The target was an NlpC/P60 domain-containing protein.

Target sequence: MNKKITKIISLAENLIGTPYHYGASTSDQTIFDCSSFIQYIFKTGAEIELPRSAILQAGYEQGQEIDPSQPENFQPGDLLFMRGSQGHYRDEFFNDRPIDIGHVALFIGNDEIIHSAGGEKNKVIKESAKQFYKKINFVKRFII

Starting minibinder sequence: GEVSKKELFKLFVDGHSLMYEAAGKGDKESLIKAMREVMKEYRKRFGKPPSKKVRELFKDDVDYVLNQVKKHYGSLDEDTRKELEEIINQ

Predicted starting complex, target first:
Amino acid sequence: MNKKITKIISLAENLIGTPYHYGASTSDQTIFDCSSFIQYIFKTGAEIELPRSAILQAGYEQGQEIDPSQPENFQPGDLLFMRGSQGHYRDEFFNDRPIDIGHVALFIGNDEIIHSAGGEKNKVIKESAKQFYKKINFVKRFII
Amino acid sequence: GEVSKKELFKLFVDGHSLMYEAAGKGDKESLIKAMREVMKEYRKRFGKPPSKKVRELFKDDVDYVLNQVKKHYGSLDEDTRKELEEIINQ
Repeated sequence: MNKKITKIISLAENLIGTPYHYGASTSDQTIFDCSSFIQYIFKTGAEIELPRSAILQAGYEQGQEIDPSQPENFQPGDLLFMRGSQGHYRDEFFNDRPIDIGHVALFIGNDEIIHSAGGEKNKVIKESAKQFYKKINFVKRFII
Repeated sequence: GEVSKKELFKLFVDGHSLMYEAAGKGDKESLIKAMREVMKEYRKRFGKPPSKKVRELFKDDVDYVLNQVKKHYGSLDEDTRKELEEIINQ
């Protein structure tokens, strides 16, 4: 596994339990939302600066798009995007495709994710990716 | 004036980031201040009023951020959308 991917996953695991708050920035590492969690671990683990929100991260010019319908091809370090409770639609960033994004999670291999989740979970949590595979509508790989 | 897809993405990244952080504070004044800064930065960067395409992009972003504020903090007053759109149209 790429050393940067190993470092990102290690950082993500060390952050399990960190509280969730919508709009939380990366500045103090004591609280995250879904996308600021991703910003922090990619900046710190791989020196990759990702944009602020999930839809901007998915639409970012860099990174390789991975077919979201084939979870067998996901690799550790992939970012899995989904609508969540409310999506944000910007087809001009997706080659005029109607892709609706409101949440992002880090795939860590072995059908598992780590993400900063709202709602009842309200924290950074590791859980099975399998429950999300039908909801994943976009996948990005920034580290090859 | 036509804005390329690459320029539009960069403009949207900066503007949406300001609006997203304002939405996280959950109040009308923060959103108004952020949108004024977005439009001020646009004029400074490009030296002209936003095109129809750019205005529609940020009107769609207003829809998004107001729904997020509603979800996480509750509805803002009814005039908030109108005031944000007026700033975009100036």

All structures and binding effects here are model predictions, so experiments might show something different.

The first mutation was Tyr20Trp, in the binder's first helix, where the tyrosine lay against target Tyr22, Gly23, Arg52 and Ser53 and hydrogen-bonded to target Asp33. The predicted binding call was much weaker than the starting design, which remained the incumbent. The variant could not be placed reliably on the target. Tryptophan is bulkier and lacks tyrosine's hydroxyl, so it may have fitted poorly among these loops.

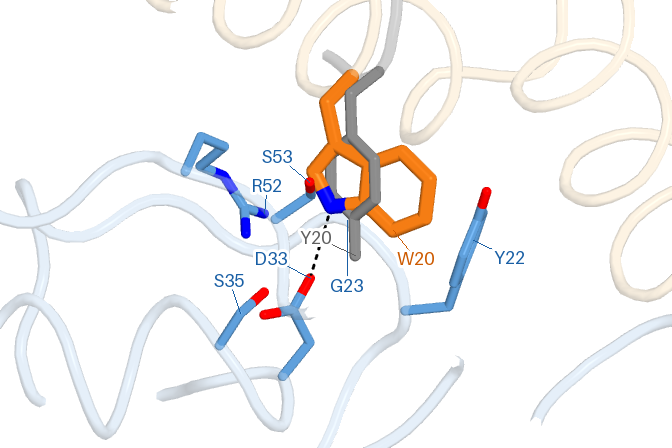
Tyr20Trp near target Tyr22, Asp33, Arg52 and Ser53, with the old side chain in gray, the new one in orange and target residues in blue. In every panel, a dashed line is a polar contact in that particular model; the description keeps to bonds found in a majority of the models.

Asp61Ser, in the binder's third helix, replaced an aspartate that formed a salt bridge with target Arg90. With serine introduced, the computed verdict was impaired binding. No trustworthy bound structure emerged, but a short, neutral serine cannot supply the charge that paired with the arginine, which was a plausible cause.

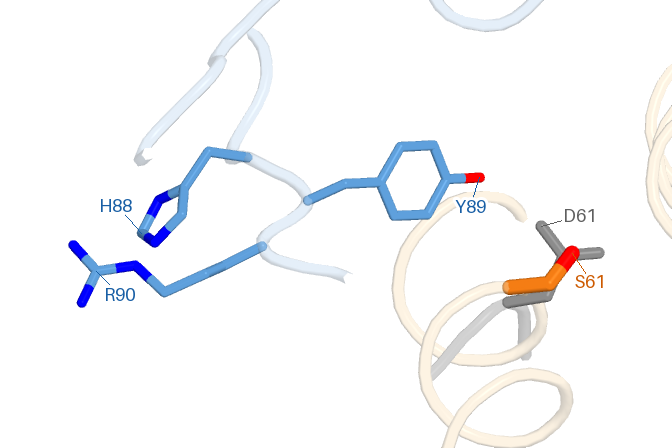
Asp61Ser beside target His88, Tyr89 and Arg90.

Tyr64Thr changed a third-helix tyrosine that rested on target His88. The mutation was predicted to render the binder less potent. Its position on the target was uncertain. Threonine probably could not cover the histidine as a broad ring could, and its branched side chain is also less suited to a helix.

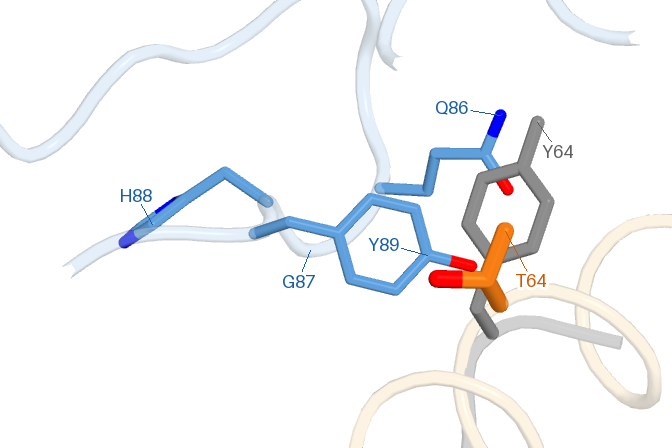
Tyr64Thr with target Gln86, Gly87, His88 and Tyr89.

Further along that helix, Lys71Phe replaced a lysine that hydrogen-bonded to target Ser85. The variant was expected to bind about as well as the incumbent, and it was not kept. Phenylalanine only grazed Ser85, and binder Phe9 lost contact with target Gly59. The lysine's hydrogen bond apparently contributed little, as is common where water competes for the same partners.

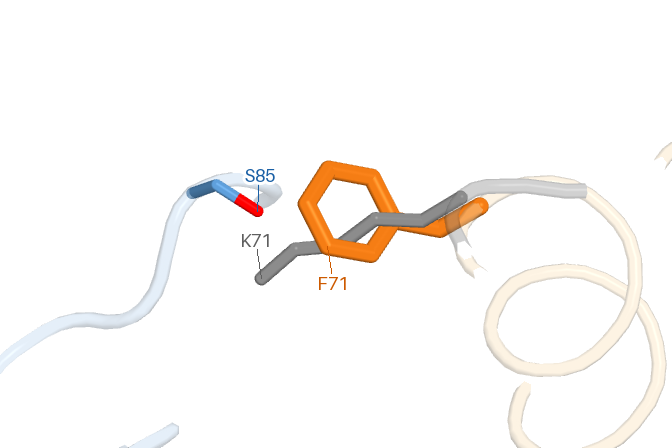
Lys71Phe next to target Ser85.

Leu57Phe enlarged a third-helix residue that leaned on target Arg90. Here was the deal with this variant: it was predicted to bind better, and it became the incumbent. Phe57 touched target Arg90 and Glu92 and made a backbone hydrogen bond to Arg90, while binder Glu21 picked up target Arg52. The larger side chain may have filled this edge of the interface better in the design as it then stood.

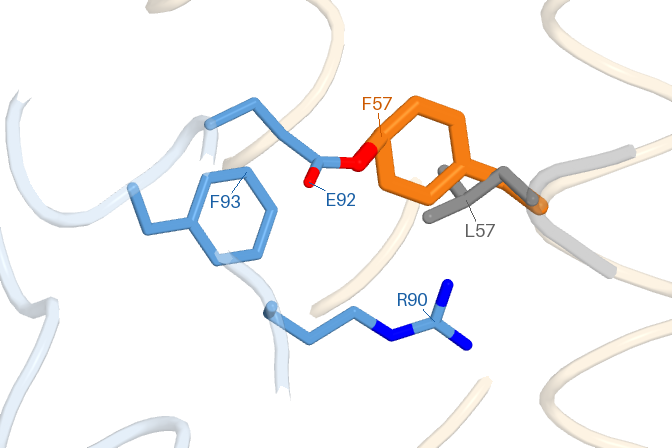
Leu57Phe among target Arg90, Glu92 and Phe93.

Asp61Gln altered the binder aspartate that, in the new incumbent, only brushed target Arg90. Swapping in glutamine left a far weaker binder in the prediction, with no dependable bound arrangement. So faint a contact hardly explained the size of the drop, although attraction between opposite charges can matter without close packing.

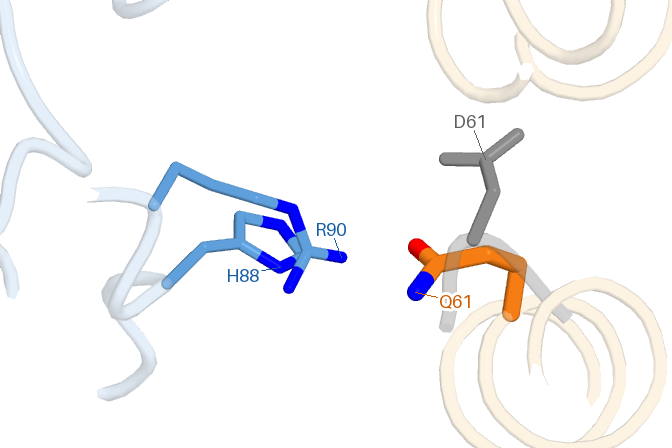
Asp61Gln alongside target His88 and Arg90.

Tyr20Asp replaced the first-helix ring that contacted target Tyr22, Gly23, Arg52 and Ser53 and both touched and hydrogen-bonded to target Asp33. The modelled binding call was greatly weakened, and the binder's placement was unresolved. Aspartate may have been repelled by Asp33. Taken with the tryptophan result, this suggested a site suited to a ring of tyrosine's size.

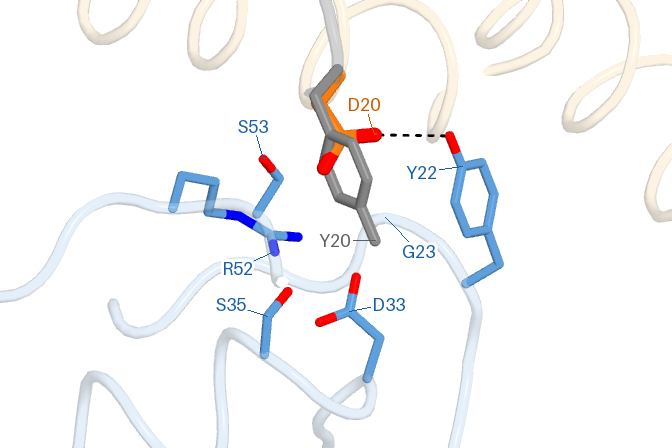
Tyr20Asp with target Tyr22, Gly23, Asp33, Arg52 and Ser53.

Lys6Arg exchanged one positive residue for another in the first helix, where the lysine formed a salt bridge with target Glu61. Once arginine was introduced, the predicted verdict was severe impairment. The salt bridge survived, though binder Tyr20 stopped packing against target Asp33. These contacts did not account for so large a loss.

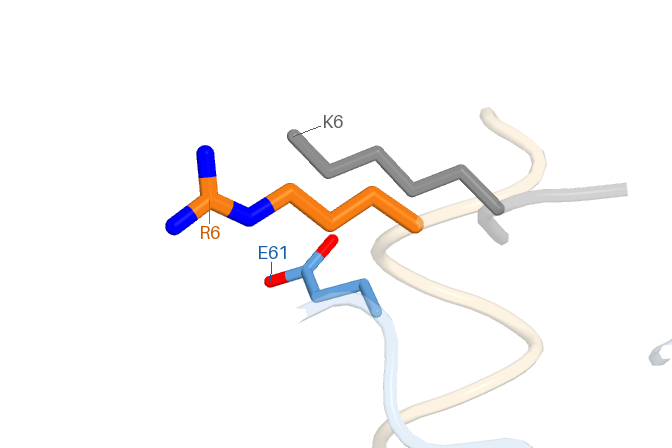
Lys6Arg beside target Glu61.

Val13Ala trimmed a first-helix valine that sat against target Pro51 and Leu56. This rendered the binder far more potent in the model, and the mutation joined Leu57Phe in the incumbent. Alanine scarcely reached either residue, but binder Phe9 gained target Pro51, binder His16 settled against target Ser53, and binder Lys53 formed a salt bridge with target Glu92.

In exchange, binder Ser17 lost target Arg52, and binder Tyr20 lost its contact with target Tyr22 and its hydrogen bond to target Asp33. A small, helix-friendly residue may have let the whole helix seat more comfortably.

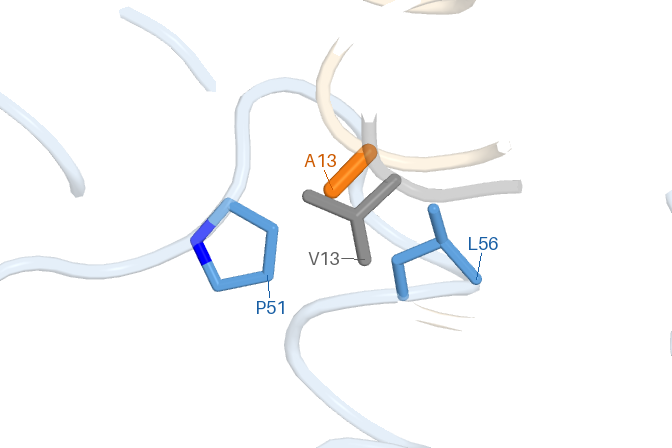
Val13Ala facing target Pro51 and Leu56.

One helical turn away, Phe9His changed a ring nestled among target Pro51, Leu56, Gly59, Tyr60 and Phe93. The variant was expected to bind much less tightly than the incumbent. Histidine kept most of those neighbors and hydrogen-bonded to the backbone of Leu56, but losses elsewhere included binder Lys53's salt bridge. A polar ring was probably a poor match for this largely hydrophobic pocket, even with a new hydrogen bond.

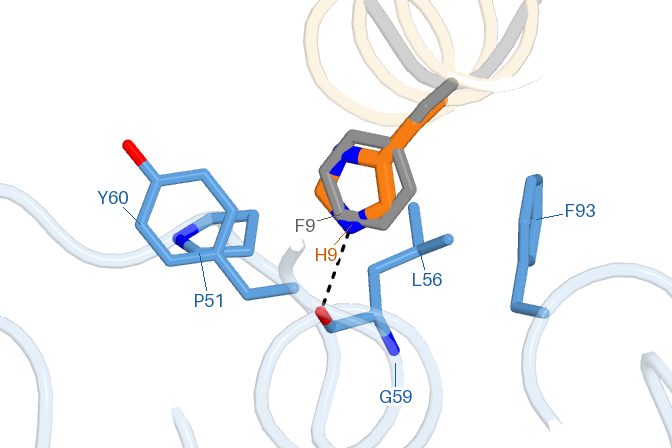
Phe9His among target Pro51, Leu56, Gly59, Tyr60 and Phe93.

Phe12Asn replaced a first-helix ring that touched target Phe93. The story here was much worse predicted binding. No reliable complex was available to inspect. Asparagine would remove hydrophobic surface and is a poor helix former, so either the interface or the binder's own fold could have suffered.

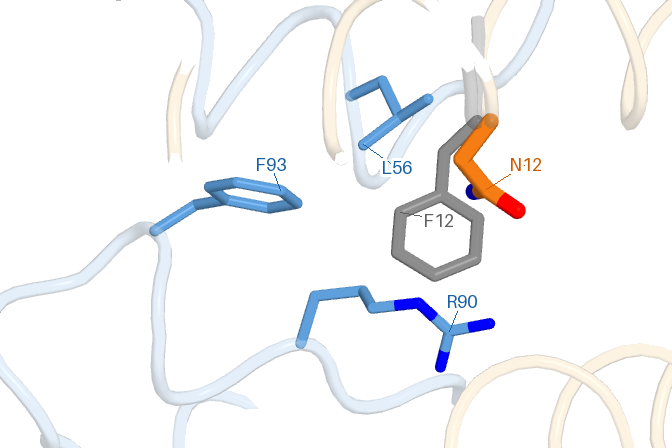
Phe12Asn laid onto the earlier design's pose, with target Leu56, Arg90 and Phe93.

Asp63Ile changed a third-helix aspartate that made only glancing contact with target Gln86. Swapping in isoleucine was predicted to leave a weaker binder. The new residue found no lasting partner on the target. Binder Phe57 lost its packing and backbone hydrogen bond with target Arg90, although binder Tyr20 regained target Tyr22. The effect seemed indirect, perhaps a shift of the third helix.

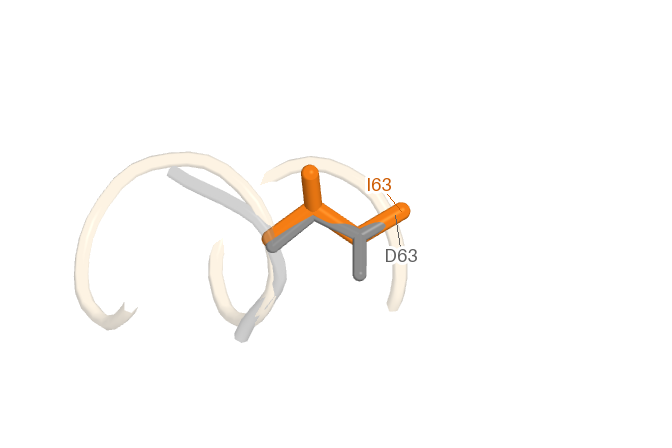
Asp63Ile, with no target residue close enough to be drawn.

Tyr73His altered a third-helix tyrosine that lay against target His21 and Tyr22, hydrogen-bonding to His21 and to the backbone of Tyr22. The computed binding call was weakened relative to the incumbent. Histidine hardly reached His21, and binder Ala23 lost target Tyr22, amid other gains and losses. The smaller, more polar ring probably covered this patch less well.

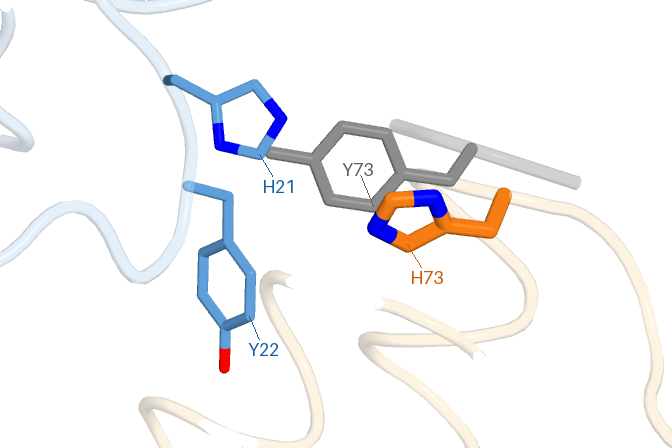
Tyr73His next to target His21 and Tyr22.

Asp61Tyr replaced the binder aspartate, which by now had a hydrogen bond to target His88 and a salt bridge with target Arg90. With tyrosine introduced, the modelled verdict was heavy impairment. Tyr61 held no steady contact, and the hydrogen bonds from binder Phe57 to target Arg90 and binder Lys71 to target Ser85 disappeared. Serine, glutamine and tyrosine differ widely in size, so their shared lack of negative charge was the likeliest explanation.

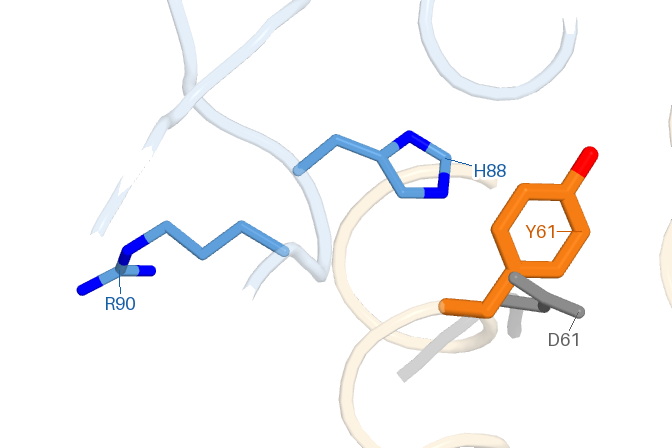
Asp61Tyr near target His88 and Arg90.

Phe9Met put a flexible chain in place of the binder ring surrounded by target Pro51, Leu56, Gly59, Tyr60 and Phe93. It rendered the binder far less potent in the prediction. Methionine reached only Phe93, and binder Lys6 lost its salt bridge with target Glu61. Together with the histidine variant, this implied that the pocket favored both a ring's shape and a nonpolar surface.

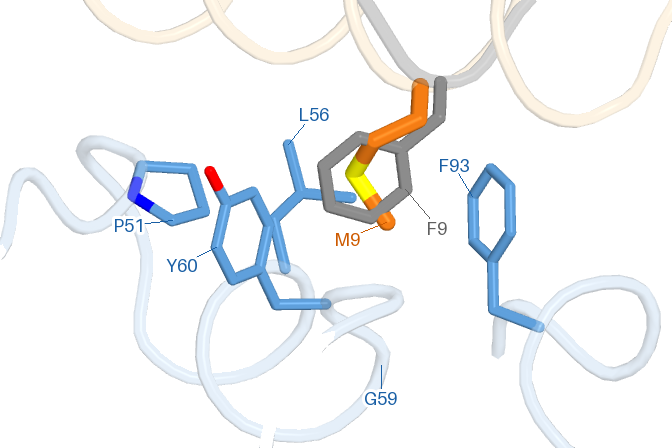
Phe9Met with target Pro51, Leu56, Gly59, Tyr60 and Phe93.

Tyr73Phe removed the hydroxyl from the binder tyrosine that both packed and hydrogen-bonded with target His21 and Tyr22. The variant was expected to bind more tightly, and it became the incumbent, retaining Val13Ala + Leu57Phe. Phenylalanine stayed against both residues without the hydrogen bonds, and binder Tyr64 gained target Tyr22. The six-membered ring seemed to be what mattered, while the hydroxyl may not have repaid the cost of shedding its water.

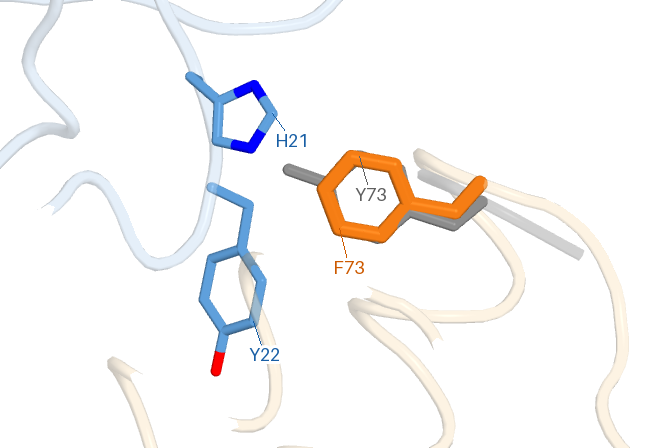
Tyr73Phe beside target His21 and Tyr22.

Phe57Leu restored the binder's original leucine where phenylalanine touched target Arg90 and Glu92 and made a backbone hydrogen bond to Arg90. The upshot was better predicted binding, making Val13Ala + Tyr73Phe the incumbent. Leucine kept all of those contacts. Binder Ser17 regained target Arg52 and binder Gln68 hydrogen-bonded to target Gln86, while losses included binder Asp61's hydrogen bond to target His88.

The contacts did not clearly explain the reversal. The intervening mutations may have reseated the binder so that extra bulk at this position no longer helped.

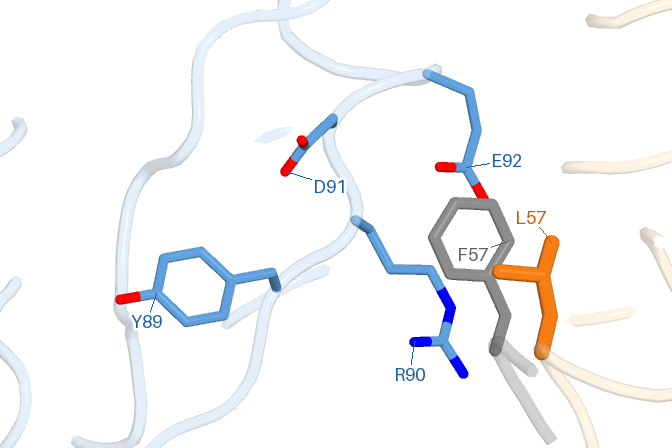
Phe57Leu alongside target Tyr89, Arg90, Asp91 and Glu92.

Asp60Phe replaced a third-helix aspartate that just skimmed target Arg90. Swapping in phenylalanine left a much weaker binder in the model. The ring met target His88, and binder Phe12 and Tyr20 gained contacts, but binder Lys5, Ala23 and Gly24 lost theirs with target Phe93, Tyr22 and His21, respectively. The added bulk may have tilted the binder, and removing a negative charge near Arg90 may also have hurt.

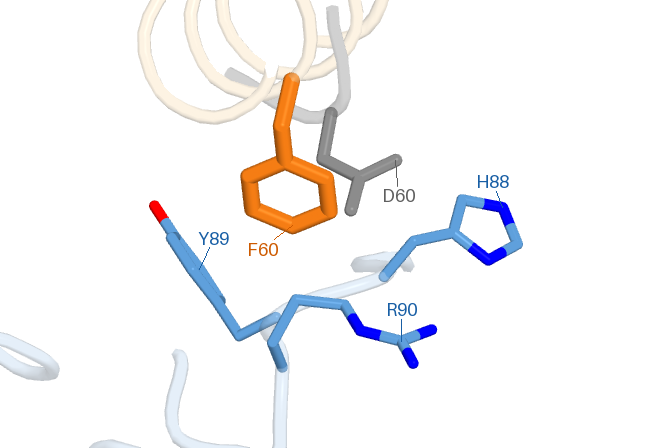
Asp60Phe near target His88, Tyr89 and Arg90.

Ala13Gly removed a first-helix methyl group that lightly touched target Pro51, Arg52 and Leu56. The predicted binding call was essentially unchanged, so alanine stayed. Glycine remained at the fringe of Arg52 and Leu56, and binder His16 gained contact with Arg52. Smallness, more than any particular contact, appeared to be the useful property here.

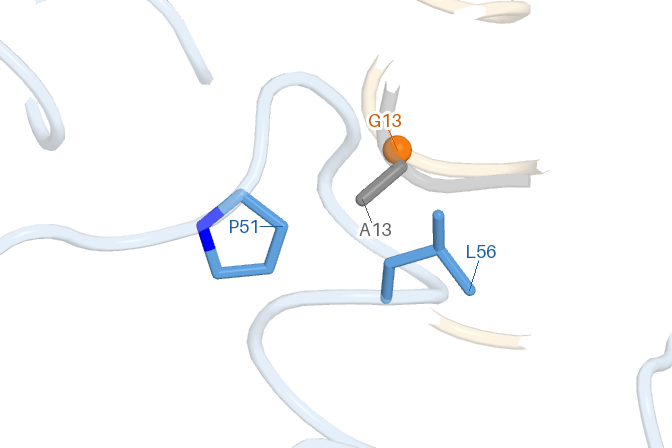
Ala13Gly facing target Pro51 and Leu56.

The best design overall was Val13Ala + Tyr73Phe. It was predicted to bind far better than the starting design, with a confidently modelled interface.

Final sequence: GEVSKKELFKLFADGHSLMYEAAGKGDKESLIKAMREVMKEYRKRFGKPPSKKVRELFKDDVDYVLNQVKKHFGSLDEDTRKELEEIINQ

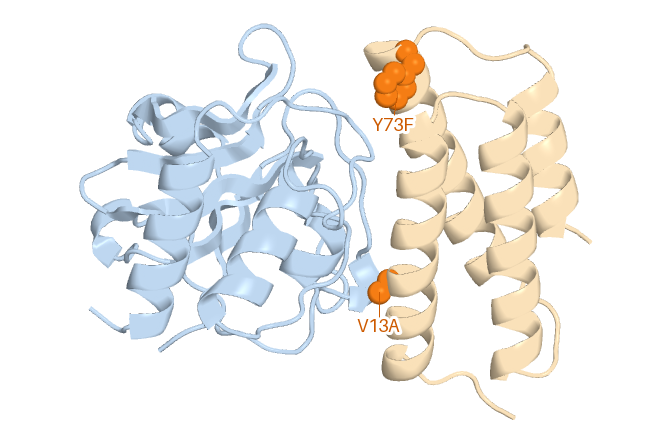
The final complex, with the target in pale blue, the binder in pale orange and the side chains changed by Val13Ala + Tyr73Phe as orange spheres.

On the binder's first helix, the predictions favored phenylalanine at position 9, filling the pocket formed by target Pro51, Leu56, Gly59, Tyr60 and Phe93, with a small alanine or glycine nearby at position 13. They also favored keeping binder Tyr20 against target Arg52 and Ser53, lysine over arginine at position 6 opposite target Glu61, and binder Phe12, even though it had no firm target contact in the final design.

On the third helix, they favored a negatively charged aspartate at position 61 for target Arg90, tyrosine's ring at 64 over target Gln86 through His88, and a nonpolar ring at 73 against target His21 and Tyr22. Position 57 took leucine or phenylalanine depending on the rest of the binder, and position 71 tolerated losing its hydrogen bond.

The changes to avoid, by these predictions, were neutralizing binder Asp61, replacing the binder's interface rings with smaller, polar or flexible side chains, enlarging binder Tyr20 to tryptophan, and putting bulky hydrophobic residues in place of binder Asp60 or Asp63.